The target is a putative Se/S carrier protein-like domain-containing protein from Clostridia.

Target sequence: MEKEFYVIAFESTHYAIMIEKKLKEKYNIQTIPTPREITASCGLSIKFEGEILEDIKNELIYQKSDMNLLNIYRIIRVGNKKEAEKINWR

Starting minibinder: HSAIASKAELRRKLYRILAEVDELARRNPDEEAQFWAQAVRDLANDLYRAVEKADSDSEVKEIKELLEYLERFAKSFAEWASQ

Predicted starting complex, target first:
């Protein structure tokens, strides 16, 4: 069972698709349901592992991504629970 | 050719995806699998309604792009379920 992973959550499906298409060209990512611990308008999120966190942040900055349309969260398992923590990605 | 001919193909793909998702959900009765299945079904049903309403090539093209995304999402569910 994973101890931690990261997700990008979105406020629109269009933005989720645009970012997913860009990121999948370079990075190992997976589309997943938005974790229950996160409030976001789009029910689909992008999962990735911490090893590429800084690369993902830099790509989102390079793309001039809108902070109002996406956020990055760290998902961690604490005991039997998952917790989500919003990450400052700019 | 025409937007109408493409709509039939899109519907067939959506039915196939929904059938696959229903089978995965049946084999995996746990709450997490049901959560995944519902997310896939919700998008698939939205796309089915969009196919019913589409009248132009540009609308069909947009639906095709969303369907490709849905196919990747359904594959992710299958992979998750196989772990």
């Amino acid at each position: 069972m994973e101890k931690e992973f990261y997700v990008i959550a979105f406020e629109s499906t269009h933005y989720a698709i645009m970012i997913e298409k860009k990121l999948k060209e370079k990075y190992n990512i997976q589309t997943i349901p938005t974790p229950r611990e996160i409030t976001a308008s789009c029910g689909l999120s992008i999962k990735f592992e911490g090893e590429i966190l800084e690369d993902i942040k830099n790509e989102l900055i390079y793309q001039k991504s809108d902070m109002n349309l996406l956020n990055i969260y760290r998902i961690i398992r604490v005991g039997n629970k998952k917790e989500a923590e919003k990450i400052n990605w700019r | 050719h025409s937007a109408i001919a493409s709509k039939a193909e899109l519907r067939r793909k959506l039915y196939r995806i929904l059938a696959e998702v229903d089978e995965l959900a049946r084999r995996n009765p746990d709450e997490e699998a049901q959560f995944w299945a519902q997310a896939v079904r919700d998008l698939a049903n939205d796309l089915y309604r969009a196919v019913e309403k589409a009248d132009s090539d540009s609308e069909v093209k947009e639906i095709k792009e969303l369907l490709e995304y849905l196919e990747r999402f359904a594959k992710s569910f299958a992979e998750w379920a196989s772990q």

All structures and binding outcomes here are computed predictions, not measurements.

## Trial 1

Where does the F35M/A50I variant land relative to its parent, the starting design? Above it, by prediction. The start has no dependable pose, whereas the variant docks with Met35, on binder helix 2, against the target's Arg36. Ile50, on the same helix, makes no lasting contact. Flexible methionine may fit along arginine's long side chain, though neither replacement is tested alone. Both enter the parent.

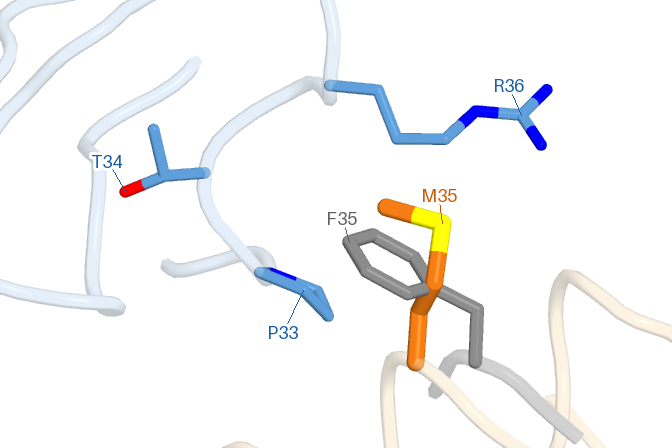
F35M near target Pro33, Thr34 and Arg36, with the old side chain in gray, the new in orange and target residues in blue. In every panel, a dashed line is a polar contact in that particular model; only those that persist from model to model count as bonds in the text.

## Trial 2

With E31K and R72Y, would you expect a stronger or weaker binder? Weaker, the model predicts. The parent's Glu31, on helix 2, lies against target Arg36 and forms a salt bridge with it. Its Arg72, on helix 3, pairs with target Glu20, although it also sits near the like charge of target Lys24. Neither new side chain can keep its predecessor's salt bridge, which may be why the pose becomes uncertain. The parent stays.

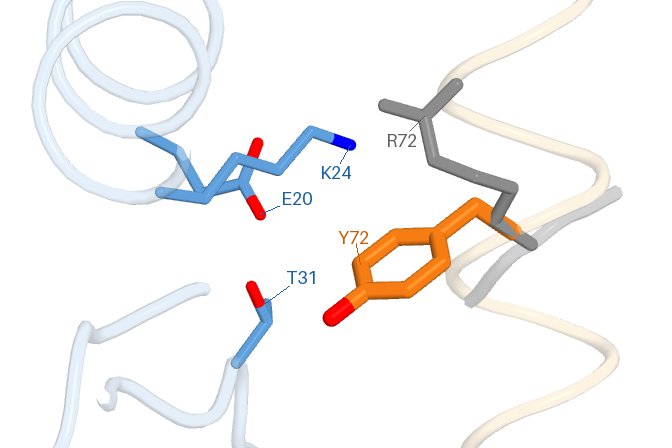
R72Y with target Glu20, Lys24 and Thr31.

## Trial 3

Would F73Y make the binder better? Probably not; it looks far worse in the prediction. Phe73, on binder helix 3, rests on the target's strand residues Thr31, Ile32 and Leu44. Adding just a hydroxyl leaves no reliable pose. This largely nonpolar patch probably lacks the room or a hydrogen-bond partner for it. Phe73 is retained.

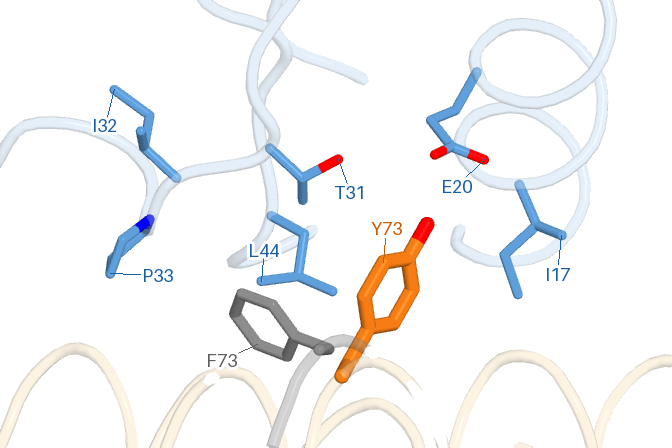
F73Y among target Ile17, Glu20, Thr31, Ile32, Pro33 and Leu44.

## Trial 4

If E31K and R72M go in, is the complex more or less stable? Less stable, as modelled, and without a settled pose. Methionine keeps much of arginine's reach but has no charge to offer target Glu20, while binder Lys31 would put a positive charge by target Arg36. Because E31K is also present in trial 2, the two results cannot establish what position 72 costs alone. Both replacements are dropped.

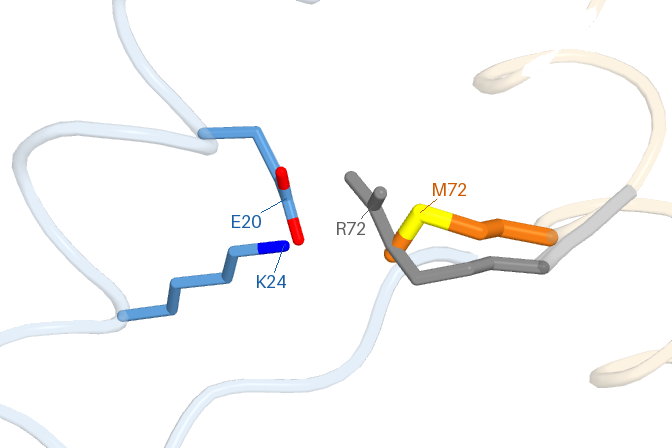
R72M beside target Glu20 and Lys24.

## Trial 5

Do E31V and L43I push the predicted affinity up or down? Down. Valine cannot reproduce Glu31's salt bridge to target Arg36. Leu43, on binder helix 2, only grazes target Thr13 and Leu44, and isoleucine moves its branch closer to the backbone. The variant has no dependable pose. Lost charge pairing is a plausible cause even without an added positive charge, but L43I may contribute. Neither is kept.

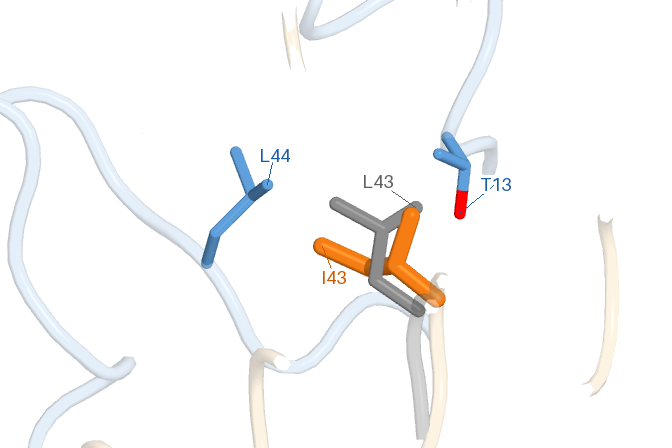
L43I near target Thr13 and Leu44.

## Trial 6

Is the modelled effect of D46G and R72K on affinity enhancing, neutral or detrimental? Strongly detrimental. Asp46, on binder helix 2, makes slight contact with target Thr13, and glycine removes that side chain while tending to loosen a helix. Lys72 preserves the charge facing target Glu20 but is shorter than arginine and has fewer hydrogen-bond donors. Either could account for the failure to find a clear pose. The parent is unchanged.

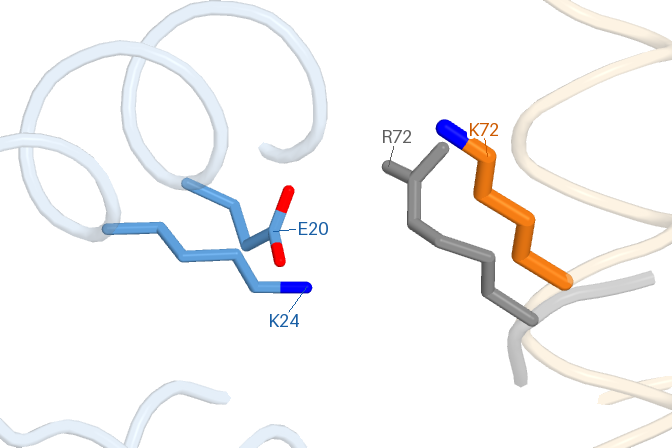
R72K beside target Glu20 and Lys24.

## Trial 7

Where does Y69T land relative to the parent? Far above it in the prediction. Tyr69, on binder helix 3, packs against target Ile17, Glu20 and Leu44. Threonine gives up Leu44, keeps the other two and adds a hydrogen bond to Glu20.

The interface also changes elsewhere. Binder Met35 reaches target Pro33, binder Asp46 hydrogen-bonds to target Thr13, and binder Glu65 forms a backbone hydrogen bond with target Lys21. Binder Arg72 no longer has its close like-charge encounter with target Lys24. A small side chain with a well-placed hydroxyl seems to let both helices seat better. Y69T joins the parent.

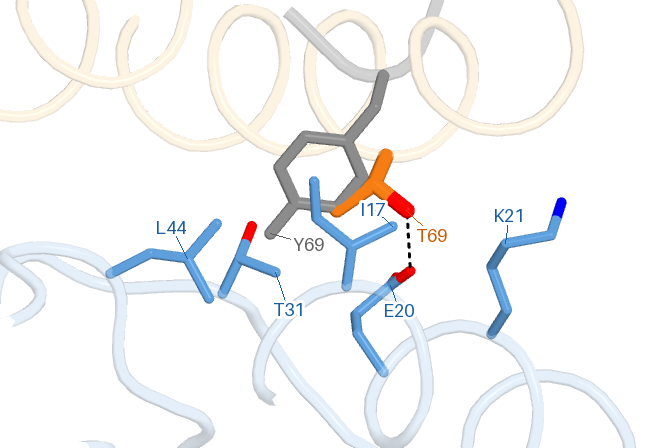
Y69T with target Ile17, Glu20, Lys21, Thr31 and Leu44.

## Trial 8

Would you expect F73W and S76P to give a stronger or weaker binder? Much weaker, by prediction, with no trustworthy pose. Binder Phe73 now contacts target Thr31, Ile32, Pro33 and Leu44, a site that tryptophan may overfill. A turn along helix 3, Ser76 hydrogen-bonds to target Thr31. Proline lacks the hydroxyl and tends to disrupt helices. The two effects cannot be separated, and both replacements are discarded.

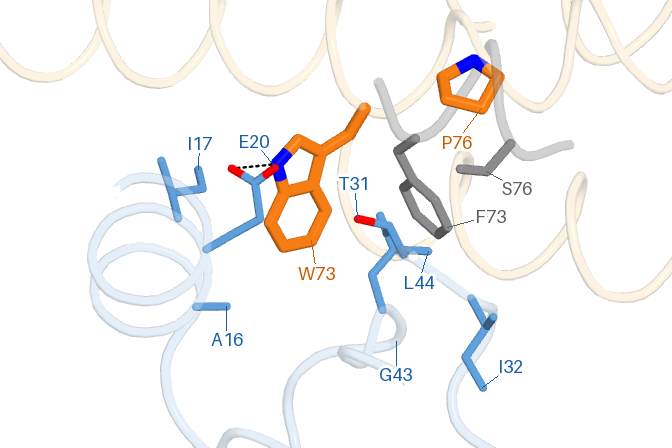
F73W and S76P with target Ala16, Ile17, Glu20, Thr31, Ile32, Gly43 and Leu44.

## Trial 9

Would E31D and M35Y make the binder better? Probably, yes, according to the model. Tyr35 keeps methionine's packing on target Pro33 and Arg36 and adds a hydrogen bond to the backbone of target Thr34. The shorter Asp31 only brushes Arg36, but binder Glu32 takes over the salt bridge.

Tyrosine seems suited to this target loop, offering a ring for packing and a hydroxyl that the starting phenylalanine lacks. The gain still belongs to the pair, and both are carried forward.

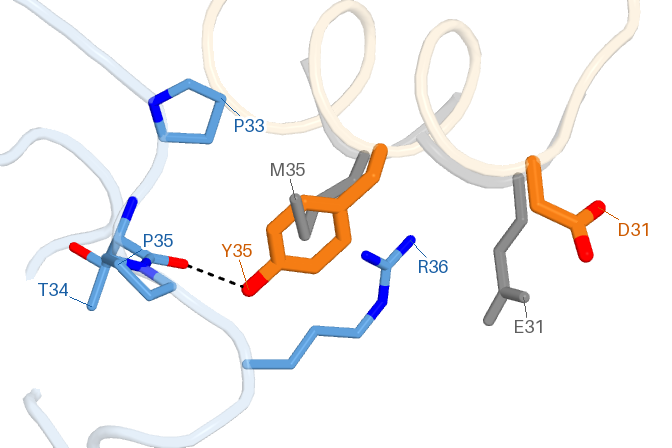
M35Y and E31D at target Pro33, Thr34, Pro35 and Arg36.

## Trial 10

With R27G and E62Y, is the complex more or less stable? About equally stable, as computed. Position 27, on binder helix 1, has no persistent target contact as either arginine or glycine. Position 62, on helix 3, only skims target His14 as either glutamate or tyrosine. Both seem too peripheral to matter much, and the parent stands.

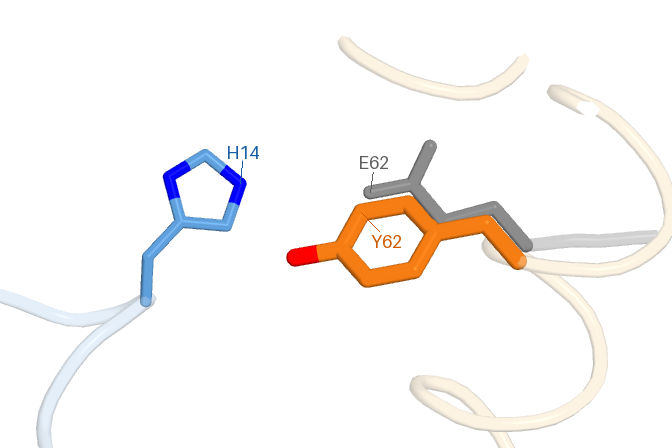
E62Y near target His14.

## Trial 11

Do L43I and T69V move the predicted affinity up or down? Down. Binder Ile43 packs more firmly on target Thr13 and Leu44 than leucine does, though it loses a light touch on Ile17. Binder Val69 contacts target Ile17, Glu20 and now Lys21, but with a methyl in place of threonine's hydroxyl it cannot hydrogen-bond to Glu20. The backbone hydrogen bond between binder Glu65 and target Lys21 also disappears. The added packing apparently fails to repay these polar losses, and neither replacement is kept.

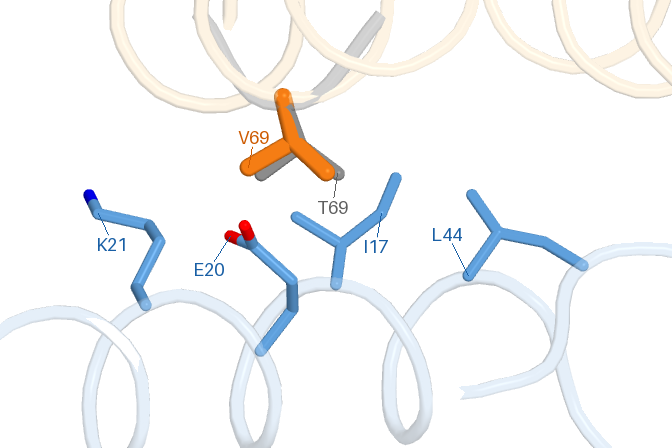
T69V with target Ile17, Glu20, Lys21 and Leu44.

## Trial 12

How would you classify the modelled effect of D31K and E32N on affinity: enhancing, neutral or detrimental? Detrimental. Binder position 31 stays in marginal contact with target Arg36, while neutral Asn32 trades Glu32's salt bridge for a glancing touch. The Glu65 backbone hydrogen bond with target Lys21 goes too. Together with the earlier replacements at position 31, this suggests that Arg36 favors an acidic partner on this part of helix 2. The parent keeps both acids.

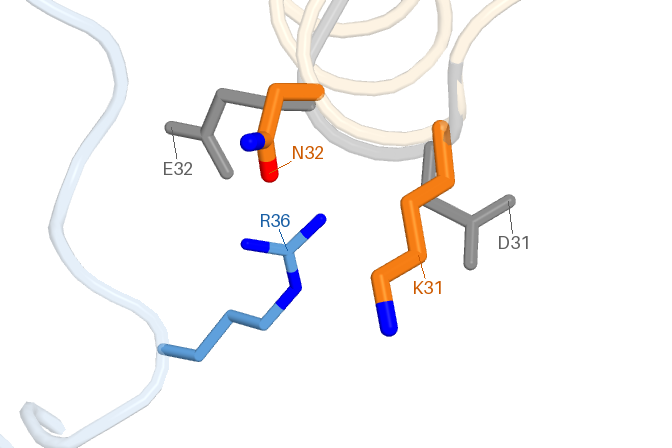
E32N and D31K beside target Arg36.

## Trial 13

Where does the T69F/F73L variant land relative to the parent? Far below it, the model predicts. Binder Phe69 keeps target Ile17 and Glu20 and extends to Thr31 and Leu44, but cannot hydrogen-bond to Glu20. Binder Leu73 holds Thr31 and Leu44 while losing Ile32 and Pro33.

Elsewhere, binder Asp31 gains a backbone hydrogen bond with target Arg36, and binder Ser76 touches target Gln30. However, hydrogen bonds from binder Asp46, Glu65 and Ser76 to target Thr13, Lys21 and Thr31, respectively, are lost. Moving the ring one turn along the helix appears to unseat the interface. Both replacements are dropped.

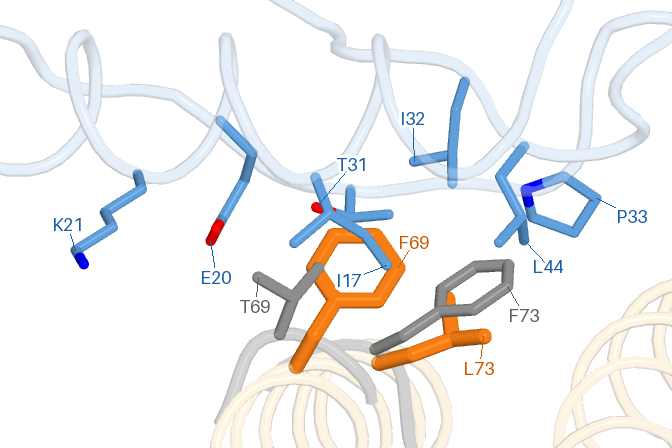
T69F and F73L with target Ile17, Glu20, Lys21, Thr31, Ile32, Pro33 and Leu44.

## Trial 14

With F73L and S76I, would you call the binder stronger or weaker? Far weaker in the prediction, and the pose is unresolved. Binder Ser76 hydrogen-bonds to target Thr31 through both its backbone and its side chain, which bulky, nonpolar isoleucine cannot copy. Leucine also lacks the broad face of binder Phe73. Two neighboring holds on the target's strand are probably weakened at once. The parent stays.

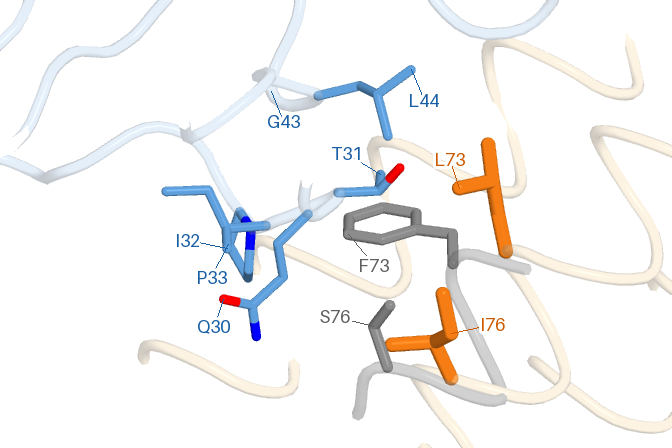
F73L and S76I with target Gln30, Thr31, Ile32, Pro33, Gly43 and Leu44.

## Trial 15

Would D22T and F73L improve the binder? Probably not; the predicted result is far worse. Position 22, on binder helix 1, makes no steady contact before or after. Binder Leu73 reaches target Thr31, Ile32 and Leu44 but misses Pro33. Binder Thr69 stops packing on target Glu20, and the binder loses Ser76's hydrogen bond to Thr31 and Glu65's backbone bond with Lys21. A new backbone bond between binder Asp31 and target Arg36 does not compensate.

F73L is the likelier cause, although D22T could affect the fold. Being hydrophobic seems insufficient at position 73, where phenylalanine's shape fits best. Neither replacement is adopted.

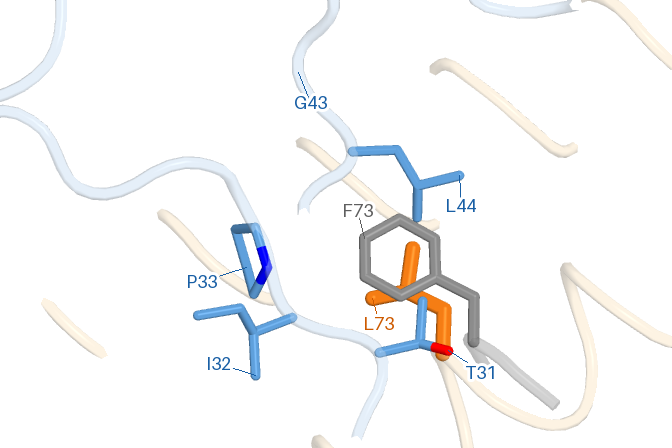
F73L with target Thr31, Ile32, Pro33, Gly43 and Leu44.

## Trial 16

If L43E and E65R go in, is the complex more or less stable? Much less stable, as modelled, with no reliable pose. Binder Leu43 lightly touches target Thr13, Ile17 and Leu44, mostly nonpolar surroundings that should suit a charge poorly. Binder Glu65, on helix 3, has a salt bridge and a backbone hydrogen bond with target Lys21, and arginine would turn that attraction into repulsion. Either could explain the drop, and both are discarded.

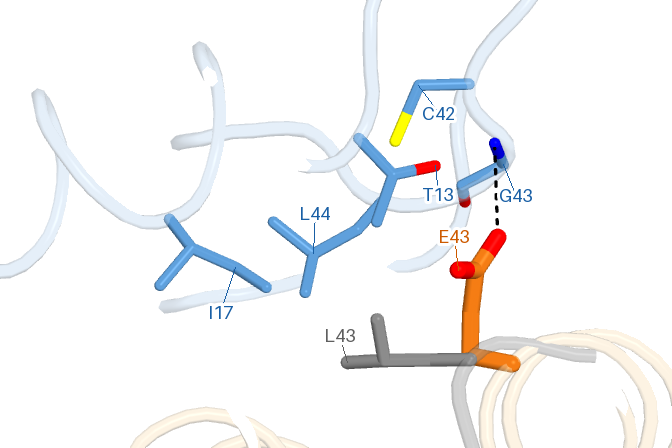
L43E with target Thr13, Ile17, Cys42, Gly43 and Leu44.

## Trial 17

Do E32D and T69V push the computed affinity up or down? Down. Binder Asp32 preserves the salt bridge to target Arg36, and binder Asp31 gains a backbone hydrogen bond there. Binder Val69 still packs on target Ile17 and Glu20, but the hydrogen bond to Glu20 and Glu65's backbone bond with target Lys21 are lost, as in trial 11. The repetition points to threonine's hydroxyl, though T69V is never tested alone. The parent is retained.

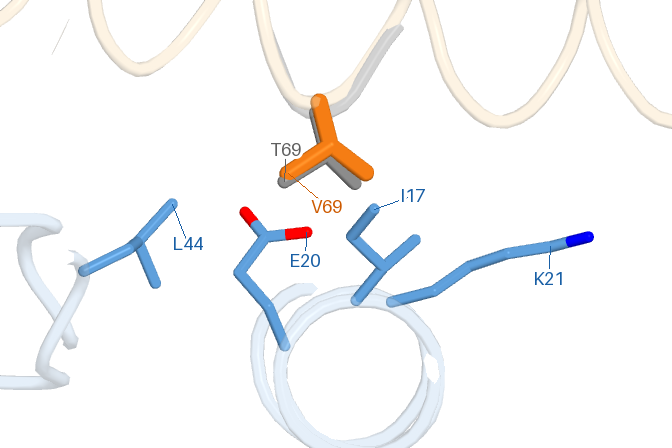
T69V beside target Ile17, Glu20, Lys21 and Leu44.

## What the target favors

The best design is the one from trial 9, which differs from the start by E31D, F35Y, A50I and Y69T. It is predicted to bind far better, with a well-defined interface.

Final sequence: HSAIASKAELRRKLYRILAEVDELARRNPDDEAQYWAQAVRDLANDLYRIVEKADSDSEVKEIKELLETLERFAKSFAEWASQ

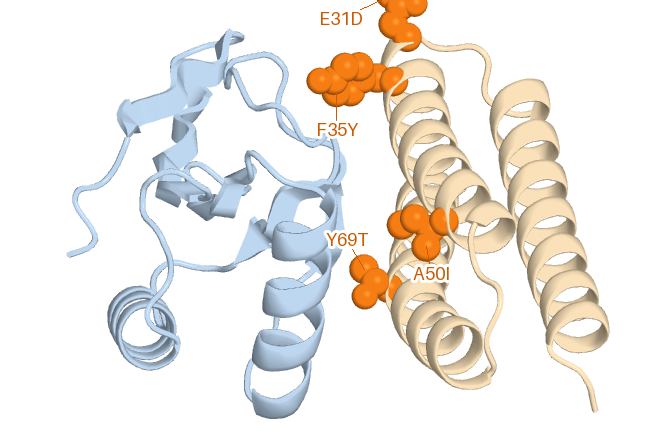
The final complex, with the target in pale blue, the binder in pale orange and side chains that differ from the start as orange spheres.

On binder helix 3, the predictions favor Phe73 against target Thr31, Ile32, Pro33 and Leu44, with small, polar Ser76 bonding to Thr31. Position 69 is best served by threonine, which packs on target Ile17 and hydrogen-bonds to Glu20. Around it, binder Glu65 and Arg72 complement the charges of target Lys21 and Glu20, and binder Leu66 covers target His14 and Ile17.

On helix 2, they favor an acid at position 32 for target Arg36, with another beside it at 31, and tyrosine at 35 to pack on the target loop and bond to Thr34's backbone. Binder Trp36 and Ala39 also cover target Pro33, while binder Asp46 bonds to target Thr13. The roles of Trp36, Ala39 and Leu66 rest on modelled contacts alone.

The predictions argue against tyrosine, tryptophan or leucine at binder position 73, and against a ring or valine at 69. With less certainty, because the replacements come in pairs, they also discourage removing or reversing the paired charges, replacing Leu43 or Ser76, and putting glycine at 46. Extra packing does not appear to help when it costs the hydrogen bonds that align the two helices.